# Mutations in a minibinder against a Fic family protein

The surface covered by the binder combined a helical patch with a neighbouring loop on a Fic family protein from Gammaproteobacteria. The patch presented arginines, lysines, isoleucines and a glutamate, while the loop was rich in proline and lysine. The binder was a helical miniprotein of 77 residues. All structures and binding outcomes described here were predicted by computation, and none was measured in an assay.

Target sequence: MCLKITKTNKGNFLSDHNGCSIIESQETLKQATPEANNYESAVLSYCMTPKNREQIQQHLGLKNREYFIKNILKPLIDASKLALTIPDKPTSPKQKFITVQTGQ

Starting binder sequence: SLYRILERYFKRELKRRGISKKQYNEIIDAGLNFLDAVEYGYPPEILLDDYEPENAKIALDLFKEFQRKVANGELSQ

Here is the predicted structure of the unmutated complex.
Amino acid sequence: MCLKITKTNKGNFLSDHNGCSIIESQETLKQATPEANNYESAVLSYCMTPKNREQIQQHLGLKNREYFIKNILKPLIDASKLALTIPDKPTSPKQKFITVQTGQ
Amino acid sequence: SLYRILERYFKRELKRRGISKKQYNEIIDAGLNFLDAVEYGYPPEILLDDYEPENAKIALDLFKEFQRKVANGELSQ
């Protein structure tokens, strides 16, 4: 069952080892979003530590804000692959995004 | 797209109001984040306390006018 959540409580990311070098050699790729055109894997790798919207967009080299938000960022949030540090204000200028690690 | 139309509208109105270029960045950034909020289904007012109060008020005023003009077909390239 896929939960379409645009926000994340302080749930699973508060584990004492959420920063424990993050990820072993598990596939960090979620193959569920082929329309990403290589952007999804780049975002998910980059956001293993918290990043703001501008940082992610610049990391991808994308200048079009609307394209980035509608085609890359929002789909990852809707698919629960990115979590928000401020769930109540998804578009806050203080918002940061963190890659969701499912049971790793 | 709406983002380009919003940027153009804000820049025009900020110049008409004599707002300095030093304030432009925060007010335009607020307008863009308000548009993002609407895209996510949130009212832009939830963002007001994230900006300097005077800039937030200007940005929200311009954003509401932008929304009305878009709805009326008054903003185009």
């Amino acid at each position: 069952m896929c939960l379409k959540i645009t926000k994340t409580n302080k749930g699973n990311f508060l584990s004492d080892h959420n920063g424990c070098s993050i990820i072993e050699s598990q596939e960090t790729l979620k193959q569920a979003t082929p329309e990403a055109n290589n952007y999804e894997s780049a975002v998910l790798s980059y956001c293993m530590t918290p990043k703001n919207r501008e940082q992610i967009q610049q990391h991808l080299g994308l200048k079009n804000r609307e394209y980035f938000i509608k085609n890359i960022l929002k789909p990852l949030i809707d698919a629960s692959k990115l979590a928000l540090t401020i769930p109540d204000k998804p578009t806050s200028p203080k918002q940061k995004f963190i890659t969701v690690q499912t049971g790793q | 797209s709406l983002y380009r139309i919003l940027e153009r509208y804000f820049k025009r109105e900020l110049k008409r109001r004599g707002i300095s270029k030093k304030q432009y960045n925060e007010i335009i950034d607020a307008g863009l984040n308000f548009l993002d909020a609407v895209e996510y289904g949130y009212p832009p007012e939830i963002l007001l306390d994230d900006y300097e109060p005077e800039n937030a008020k200007i940005a929200l005023d311009l954003f509401k006018e932008f929304q009305r003009k878009v709805a009326n077909g008054e903003l185009s390239q």

In the starting model, the binder's N-terminus lay beside target Arg65 and Glu66. Its second helix reached from Arg65 to Pro90 and Thr91 of the target loop, and its third helix followed that loop from Lys89 to Lys94. Each design added a mutation to the best binder so far, called the reference, and was compared with it.

## The target loop and the Arg65 patch

Predicted affinity for the A37N variant went down. Binder Ala37, in the second helix, had rested against target Thr91, and with asparagine there the complex could not be modelled reliably. The methyl group probably suited a space too tight for a larger, polar side chain. The starting sequence remained the reference.

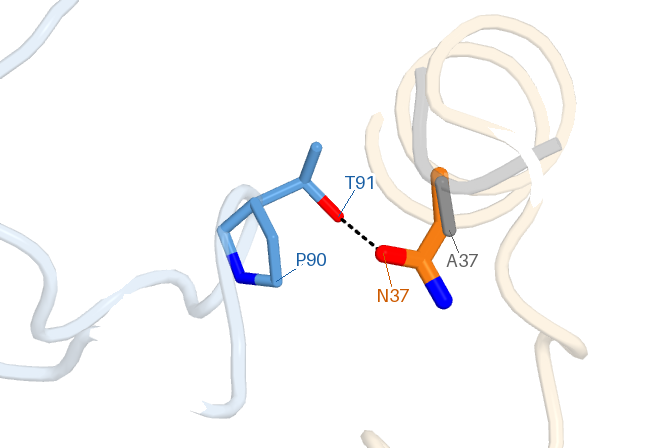
A37N beside target Pro90 and Thr91, with the old side chain in gray, the new one in orange and target residues in blue. Here and below, any dashes link polar atoms that lie close in one sampled model; the text follows the consensus of the predictions, so the two can differ.

For binding to the target, D50R was predicted to be very harmful. Binder Asp50, in the third helix, had formed salt bridges with target Lys89 and Lys94, hydrogen-bonded to Ser92 and touched Pro93. The variant had no dependable placement on the target. A likely cause was the loss of a compact acid between the lysines, compounded by a positive charge that they would repel.

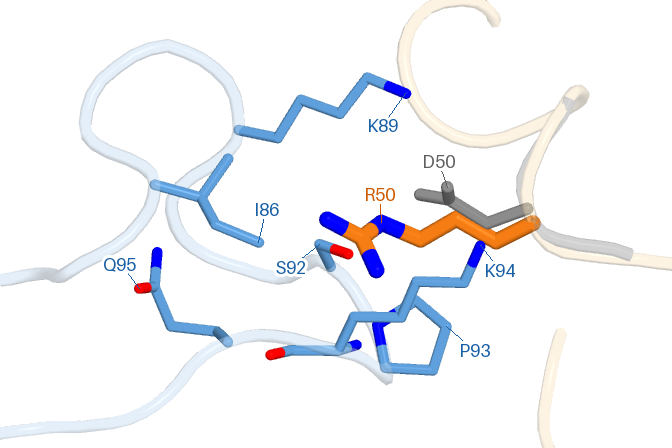
D50R overlaid on the earlier design's pose, with target Lys89, Ser92, Pro93 and Lys94.

After Y3R, the computed affinity for the target was lower. Binder Tyr3, in the first helix, had lain against target Arg65 and Glu66, whereas arginine kept only the Glu66 contact. Binder Tyr40 also lost touch with target Lys74. An aromatic ring was plausibly a better neighbour for this largely basic patch than another cation.

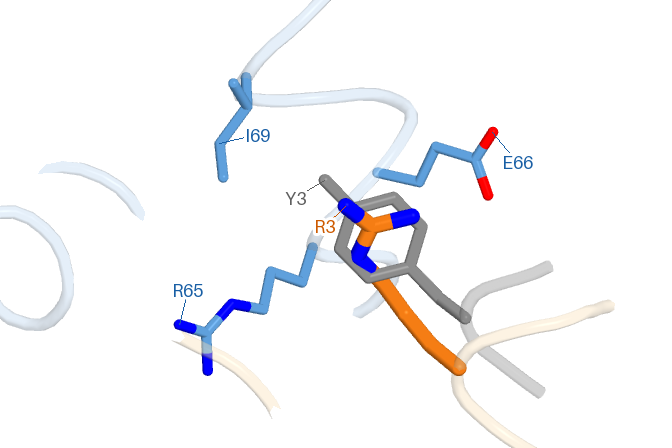
Y3R with target Arg65, Glu66 and Ile69.

In this binder, L32M did not appreciably alter predicted binding. Leu32, in the binder's second helix, had leaned on target Arg65, and methionine did the same. Either hydrophobic side chain could presumably cover the nonpolar part of the arginine, and leucine was retained.

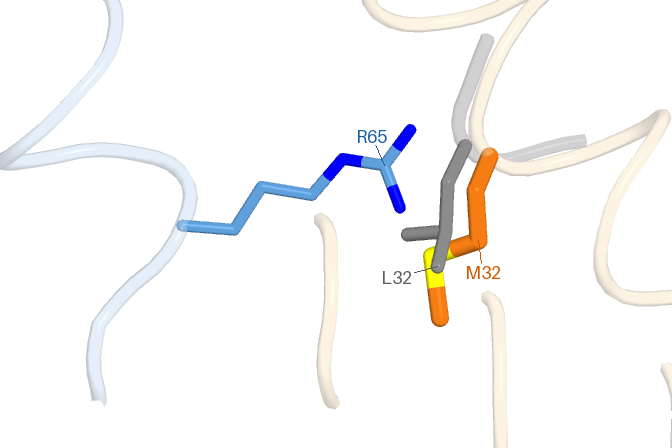
L32M next to target Arg65.

The modelled effect of D50W was a probable impairment, and a large one. The salt bridges from binder Asp50 to target Lys89 and Lys94 were no longer possible, and no trustworthy bound arrangement emerged. Since neutral tryptophan also fared badly, repulsion was unlikely to be the whole explanation for D50R. Both mutations removed the carboxylate and added bulk.

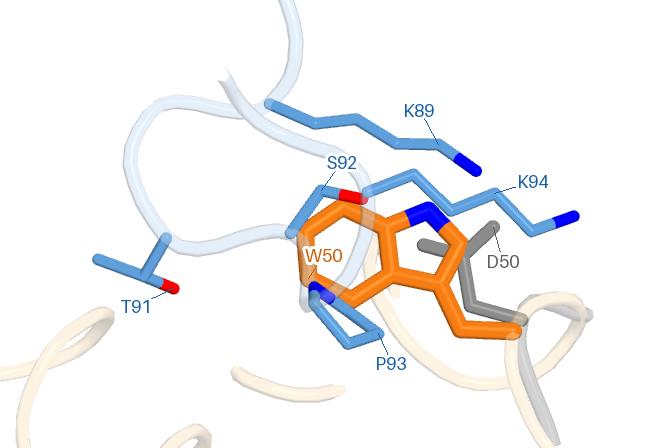
D50W superimposed on the earlier design's pose, with target Lys89 and Thr91 through Lys94.

Predicted affinity for the N33S variant fell. Binder Asn33, in the second helix, had linked the patch and the loop through a hydrogen bond to target Arg65 and a backbone hydrogen bond to Thr91. Serine preserved only the backbone bond, probably because it was too short to reach the arginine. Binder Ile46 also lost its packing against target Lys89.

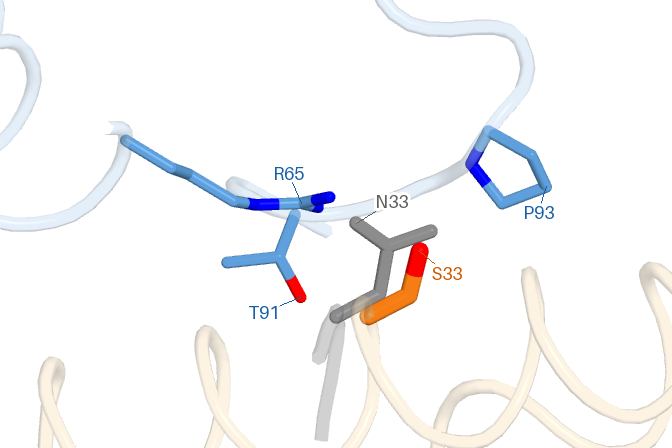
N33S with target Arg65, Thr91 and Pro93.

For computed binding to the target, L32Y was inconsequential. Tyrosine lay against target Arg65 as binder Leu32 had, and the reference was unchanged. With branched, flexible and aromatic side chains all performing similarly, this position appeared to supply contact surface without demanding a particular shape.

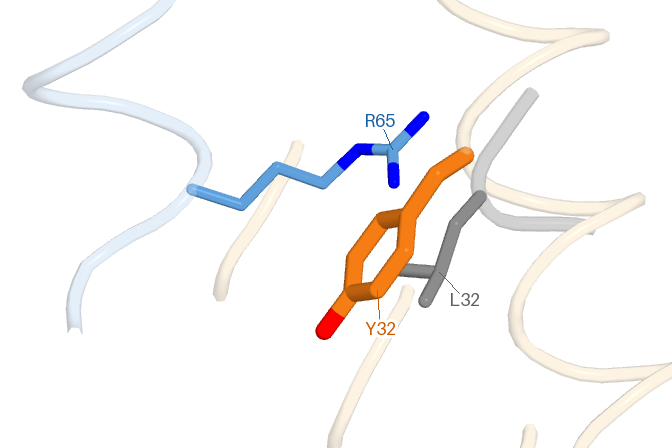
L32Y next to target Arg65.

After Y42F, the predicted affinity was about the same. Binder Tyr42, in the loop between the second and third helices, had touched target Pro90, and phenylalanine maintained that contact. Aromatic rings associate readily with proline, and the hydroxyl seemed to add little. Tyrosine stayed in the reference.

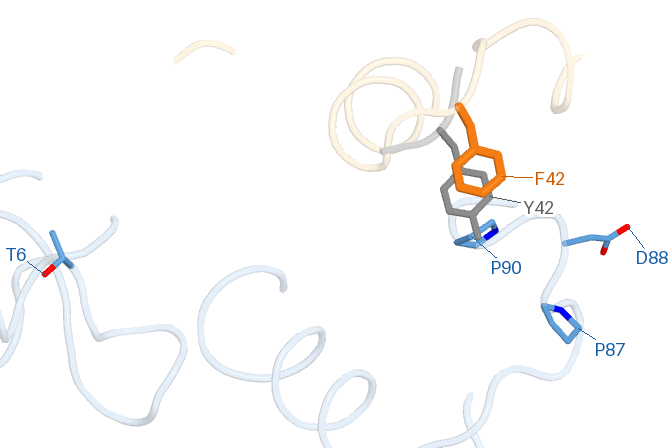
Y42F with target Thr6, Pro87, Asp88 and Pro90.

In this binder, A37D sharply reduced modelled binding. As with A37N, replacing the alanine that sat against target Thr91 left the binder without a reliable position. Both results suggested a snug site that disfavored larger polar groups, and the cost of burying a charge may have made aspartate the more damaging.

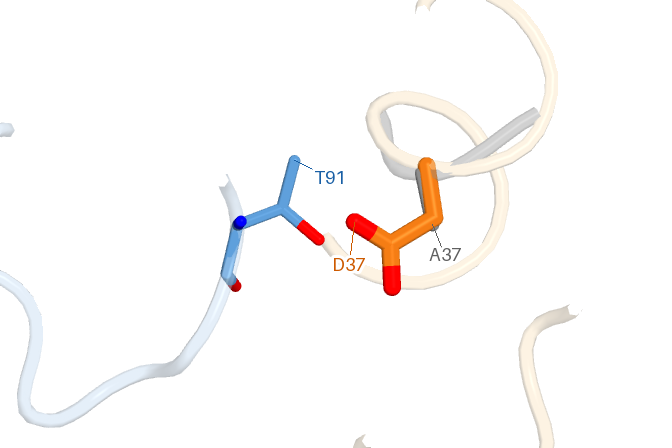
A37D overlaid on the earlier design's pose, beside target Thr91.

The prediction for D49Y was a probable impairment. Binder Asp49, in the third helix, had formed a salt bridge with target Lys89, while tyrosine made no persistent contact with the target. The lost charge pair was the simplest explanation, and implied that Asp49 contributed even with binder Asp50 engaging the same lysine.

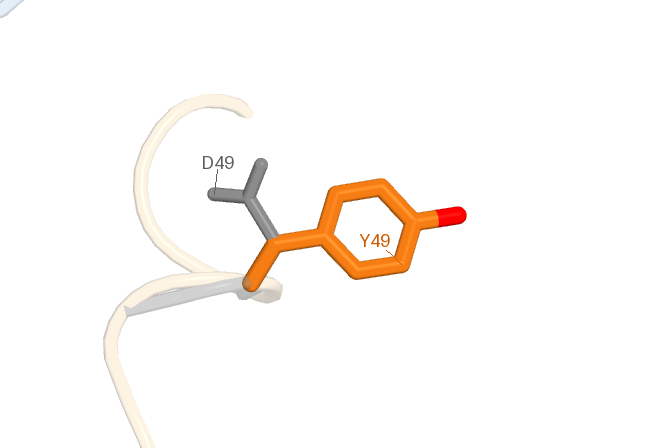
D49Y with the old binder laid onto the new pose and no target residue near enough to draw.

Predicted affinity for the D36E variant rose substantially. Binder Asp36, in the second helix, had formed a salt bridge with target Arg65 and touched Ile69 and Thr91, and glutamate kept all of these interactions. Elsewhere, a salt bridge appeared between binder Asp29 and target Arg53. The extra methylene may have let the acid meet Arg65 more comfortably and the helix settle into a better position. This design became the reference.

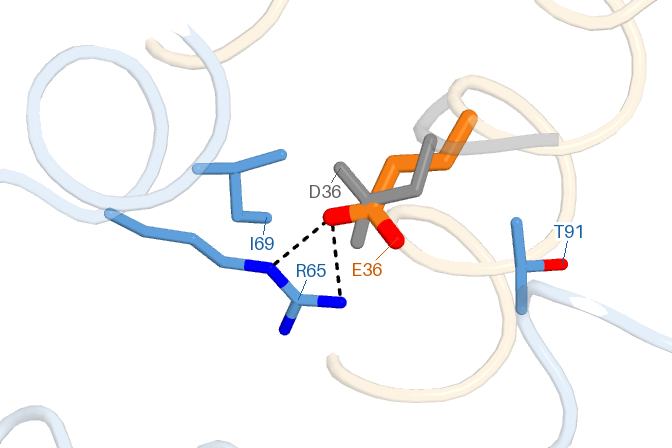
D36E with target Arg65, Ile69 and Thr91.

## The Glu66 edge, the loop backbone and positions outside the interface

On the D36E background, Y3R was predicted to be very harmful to binding. Binder Tyr3 now lay against target Glu66 and Lys70. Arginine gained a salt bridge with Glu66 but brought its positive charge close to Lys70, and binder Tyr40 again lost contact with target Lys74. The new charge pair apparently could not offset the loss of the ring and the basic surroundings.

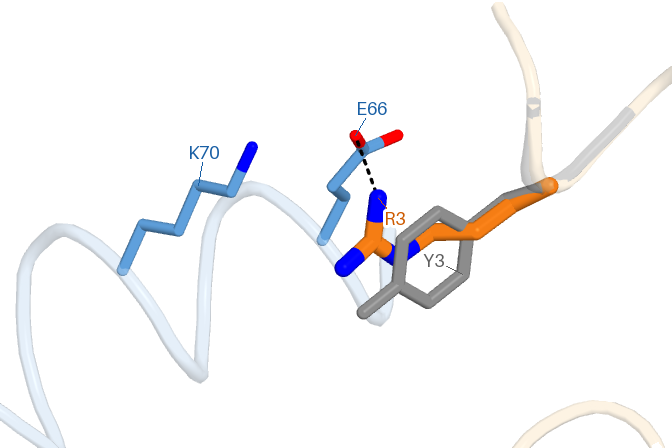
Y3R with target Glu66 and Lys70, the old binder laid onto the new pose.

After I46Y, the computed affinity for the target was lower. Binder Ile46, in the third helix, had made a backbone hydrogen bond to target Lys89. Tyrosine kept it, pressed against Lys89 and Pro90, and hydrogen-bonded to both the backbone and side chain of Thr91. Meanwhile, binder Leu47 exchanged its contact with target Lys89 for one with Thr91. The richer contacts did not explain the decline, and isoleucine was retained.

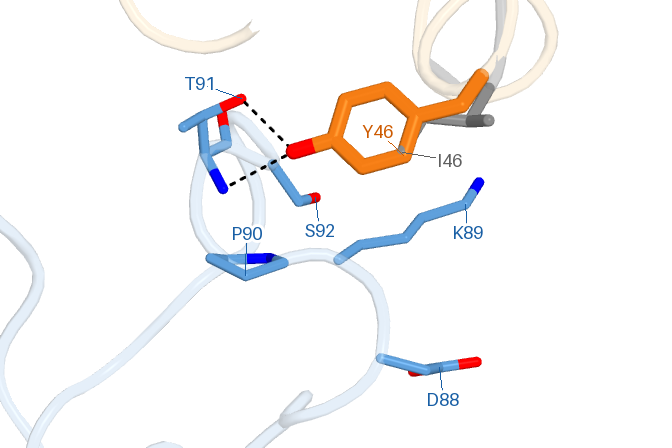
I46Y with the target loop from Asp88 to Ser92.

In this binder, K22S boosted predicted binding. Position 22 lay in the binder's second helix, and neither lysine nor serine made a lasting contact with the target, so direct interactions did not account for the gain. Removing a positive charge might have eased long-range repulsion from the basic target surface. The mutation joined D36E in the reference.

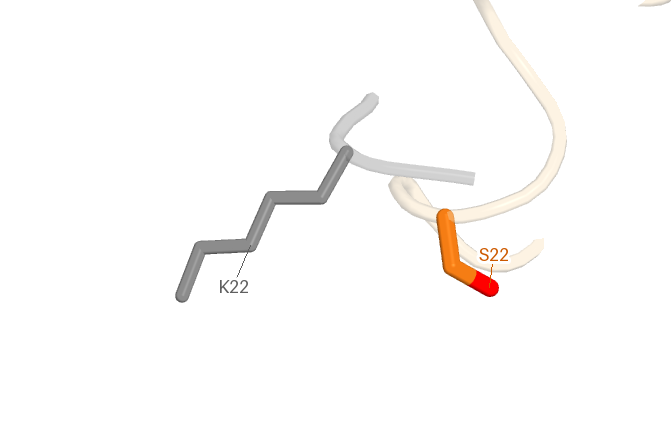
K22S, with no target residue close enough to be shown.

The computed effect of Y9F was probably negligible. Binder Tyr9, in the first helix, had no stable contact with the target, and phenylalanine made none either. Removing a hydroxyl outside the interface seemed to matter little, and the mutation was not carried forward.

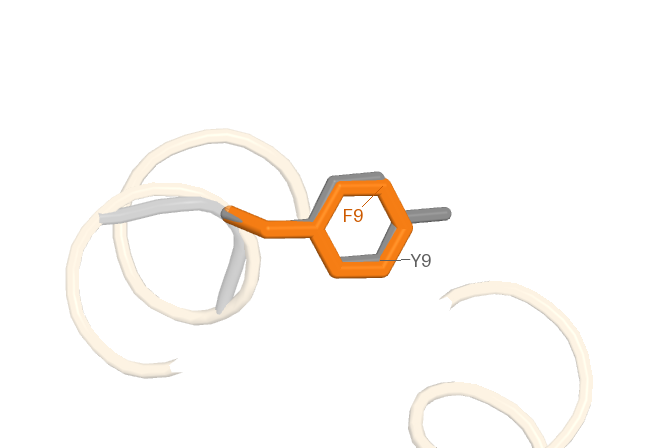
Y9F with the old binder superimposed on the new pose and no target residue within drawing distance.

Predicted affinity for the S1D variant went down. Ser1, at the binder's N-terminus, had hydrogen-bonded to target Glu66. Aspartate bonded to target Asn64 instead but still lay against Glu66, bringing like charges together. Packing was also lost between binder Tyr3 and target Lys70, and between binder Asp50 and target Lys94. Local repulsion probably outweighed any benefit of adding an acid opposite a mostly basic surface.

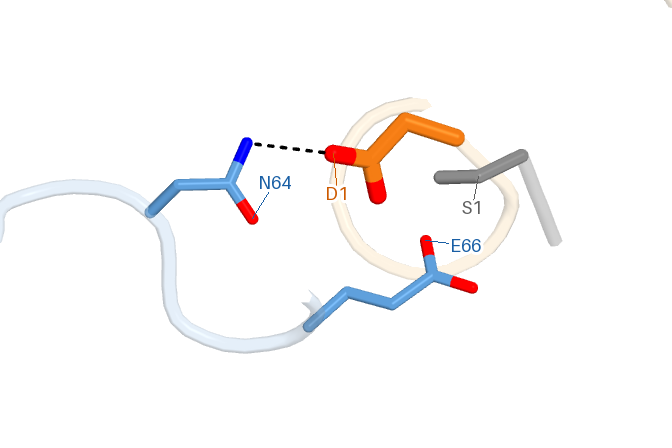
S1D with target Asn64 and Glu66.

## Aromatic contacts at Pro90 and Pro93

For binding to the target, Y40W was predicted to be beneficial. In the reference, Tyr40 of the binder's second helix had rested against target Lys74, Pro90 and Thr91. Tryptophan retained those contacts and also reached Ile77, which tyrosine had touched in the starting model. Binder Tyr3 meanwhile traded its contact with target Lys70 for one with Arg65. The broader indole ring probably spanned the nonpolar surface between the target's helix and loop more fully. This design became the reference.

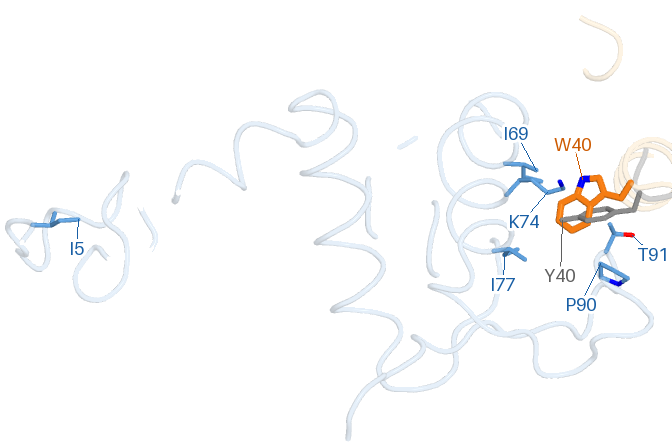
Y40W with target Ile69, Lys74, Ile77, Pro90 and Thr91.

After Y51W, the modelled affinity was much lower. Binder Tyr51, in the loop following the third helix, had lain against target Pro93. Tryptophan did too, but the hydrogen bond between binder Asn33 and target Arg65 disappeared. The larger ring may have shifted the binder enough to disturb that bond, although the contacts did not clearly explain so large a decline. Tyrosine was kept.

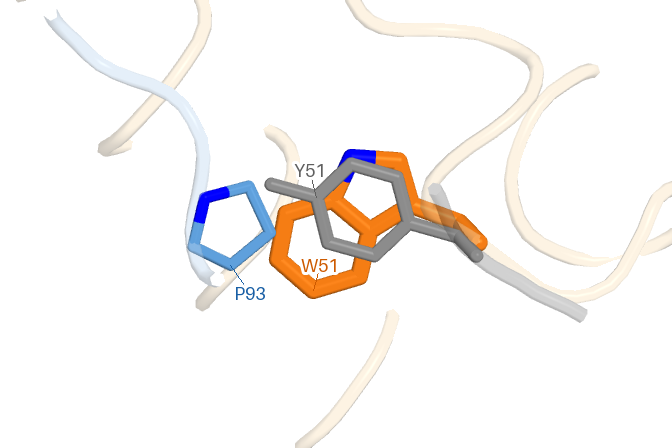
Y51W next to target Pro93.

## The complete interface

The best design combined K22S, D36E and Y40W. Its predicted binding was far better than that of the starting binder, and its interface was modelled with confidence. In that model, binder Asp29 formed its salt bridge with target Arg65 rather than Arg53, and binder Glu39 paired with target Lys70.

Final binder sequence: SLYRILERYFKRELKRRGISKSQYNEIIDAGLNFLEAVEWGYPPEILLDDYEPENAKIALDLFKEFQRKVANGELSQ

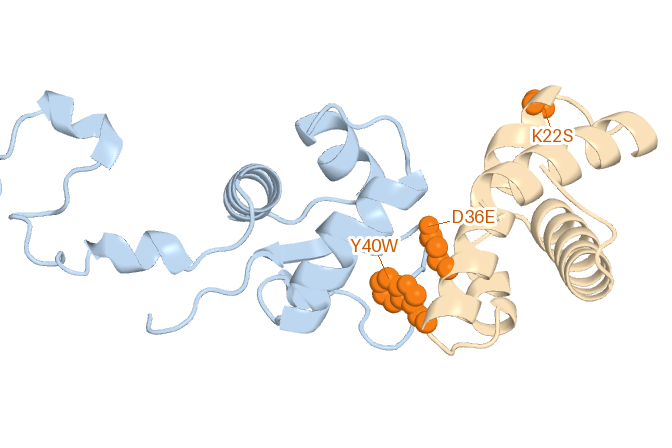
The whole final complex, with the target in pale blue, the binder in pale orange and side chains that differ from the start as orange spheres.

The predictions favored a binder that met the target's basic residues with well-placed acids. Glutamate was preferred to aspartate at binder position 36, facing target Arg65, while Asp49 paired with target Lys89 and Asp50 with both Lys89 and Lys94. Asparagine at binder position 33 supplied a hydrogen bond to Arg65 that serine did not. Side-chain size depended on the site: the models favored a small alanine at 37 against target Thr91 and a broad tryptophan at 40 against Ile77 and Pro90, but isoleucine over tyrosine at 46 and tyrosine over tryptophan at 51. Near target Glu66, they preferred the binder's neutral Ser1 and aromatic Tyr3. Binder position 32 tolerated methionine or tyrosine, position 42 tolerated phenylalanine, and serine was favored over lysine at 22, outside the interface.

The changes to avoid, on these predictions, were replacing the binder's acids at 49 and 50, placing larger polar groups at 37, enlarging 46 or 51, and introducing a charge beside a like charge on the target, as with aspartate at 1 or arginine at 3.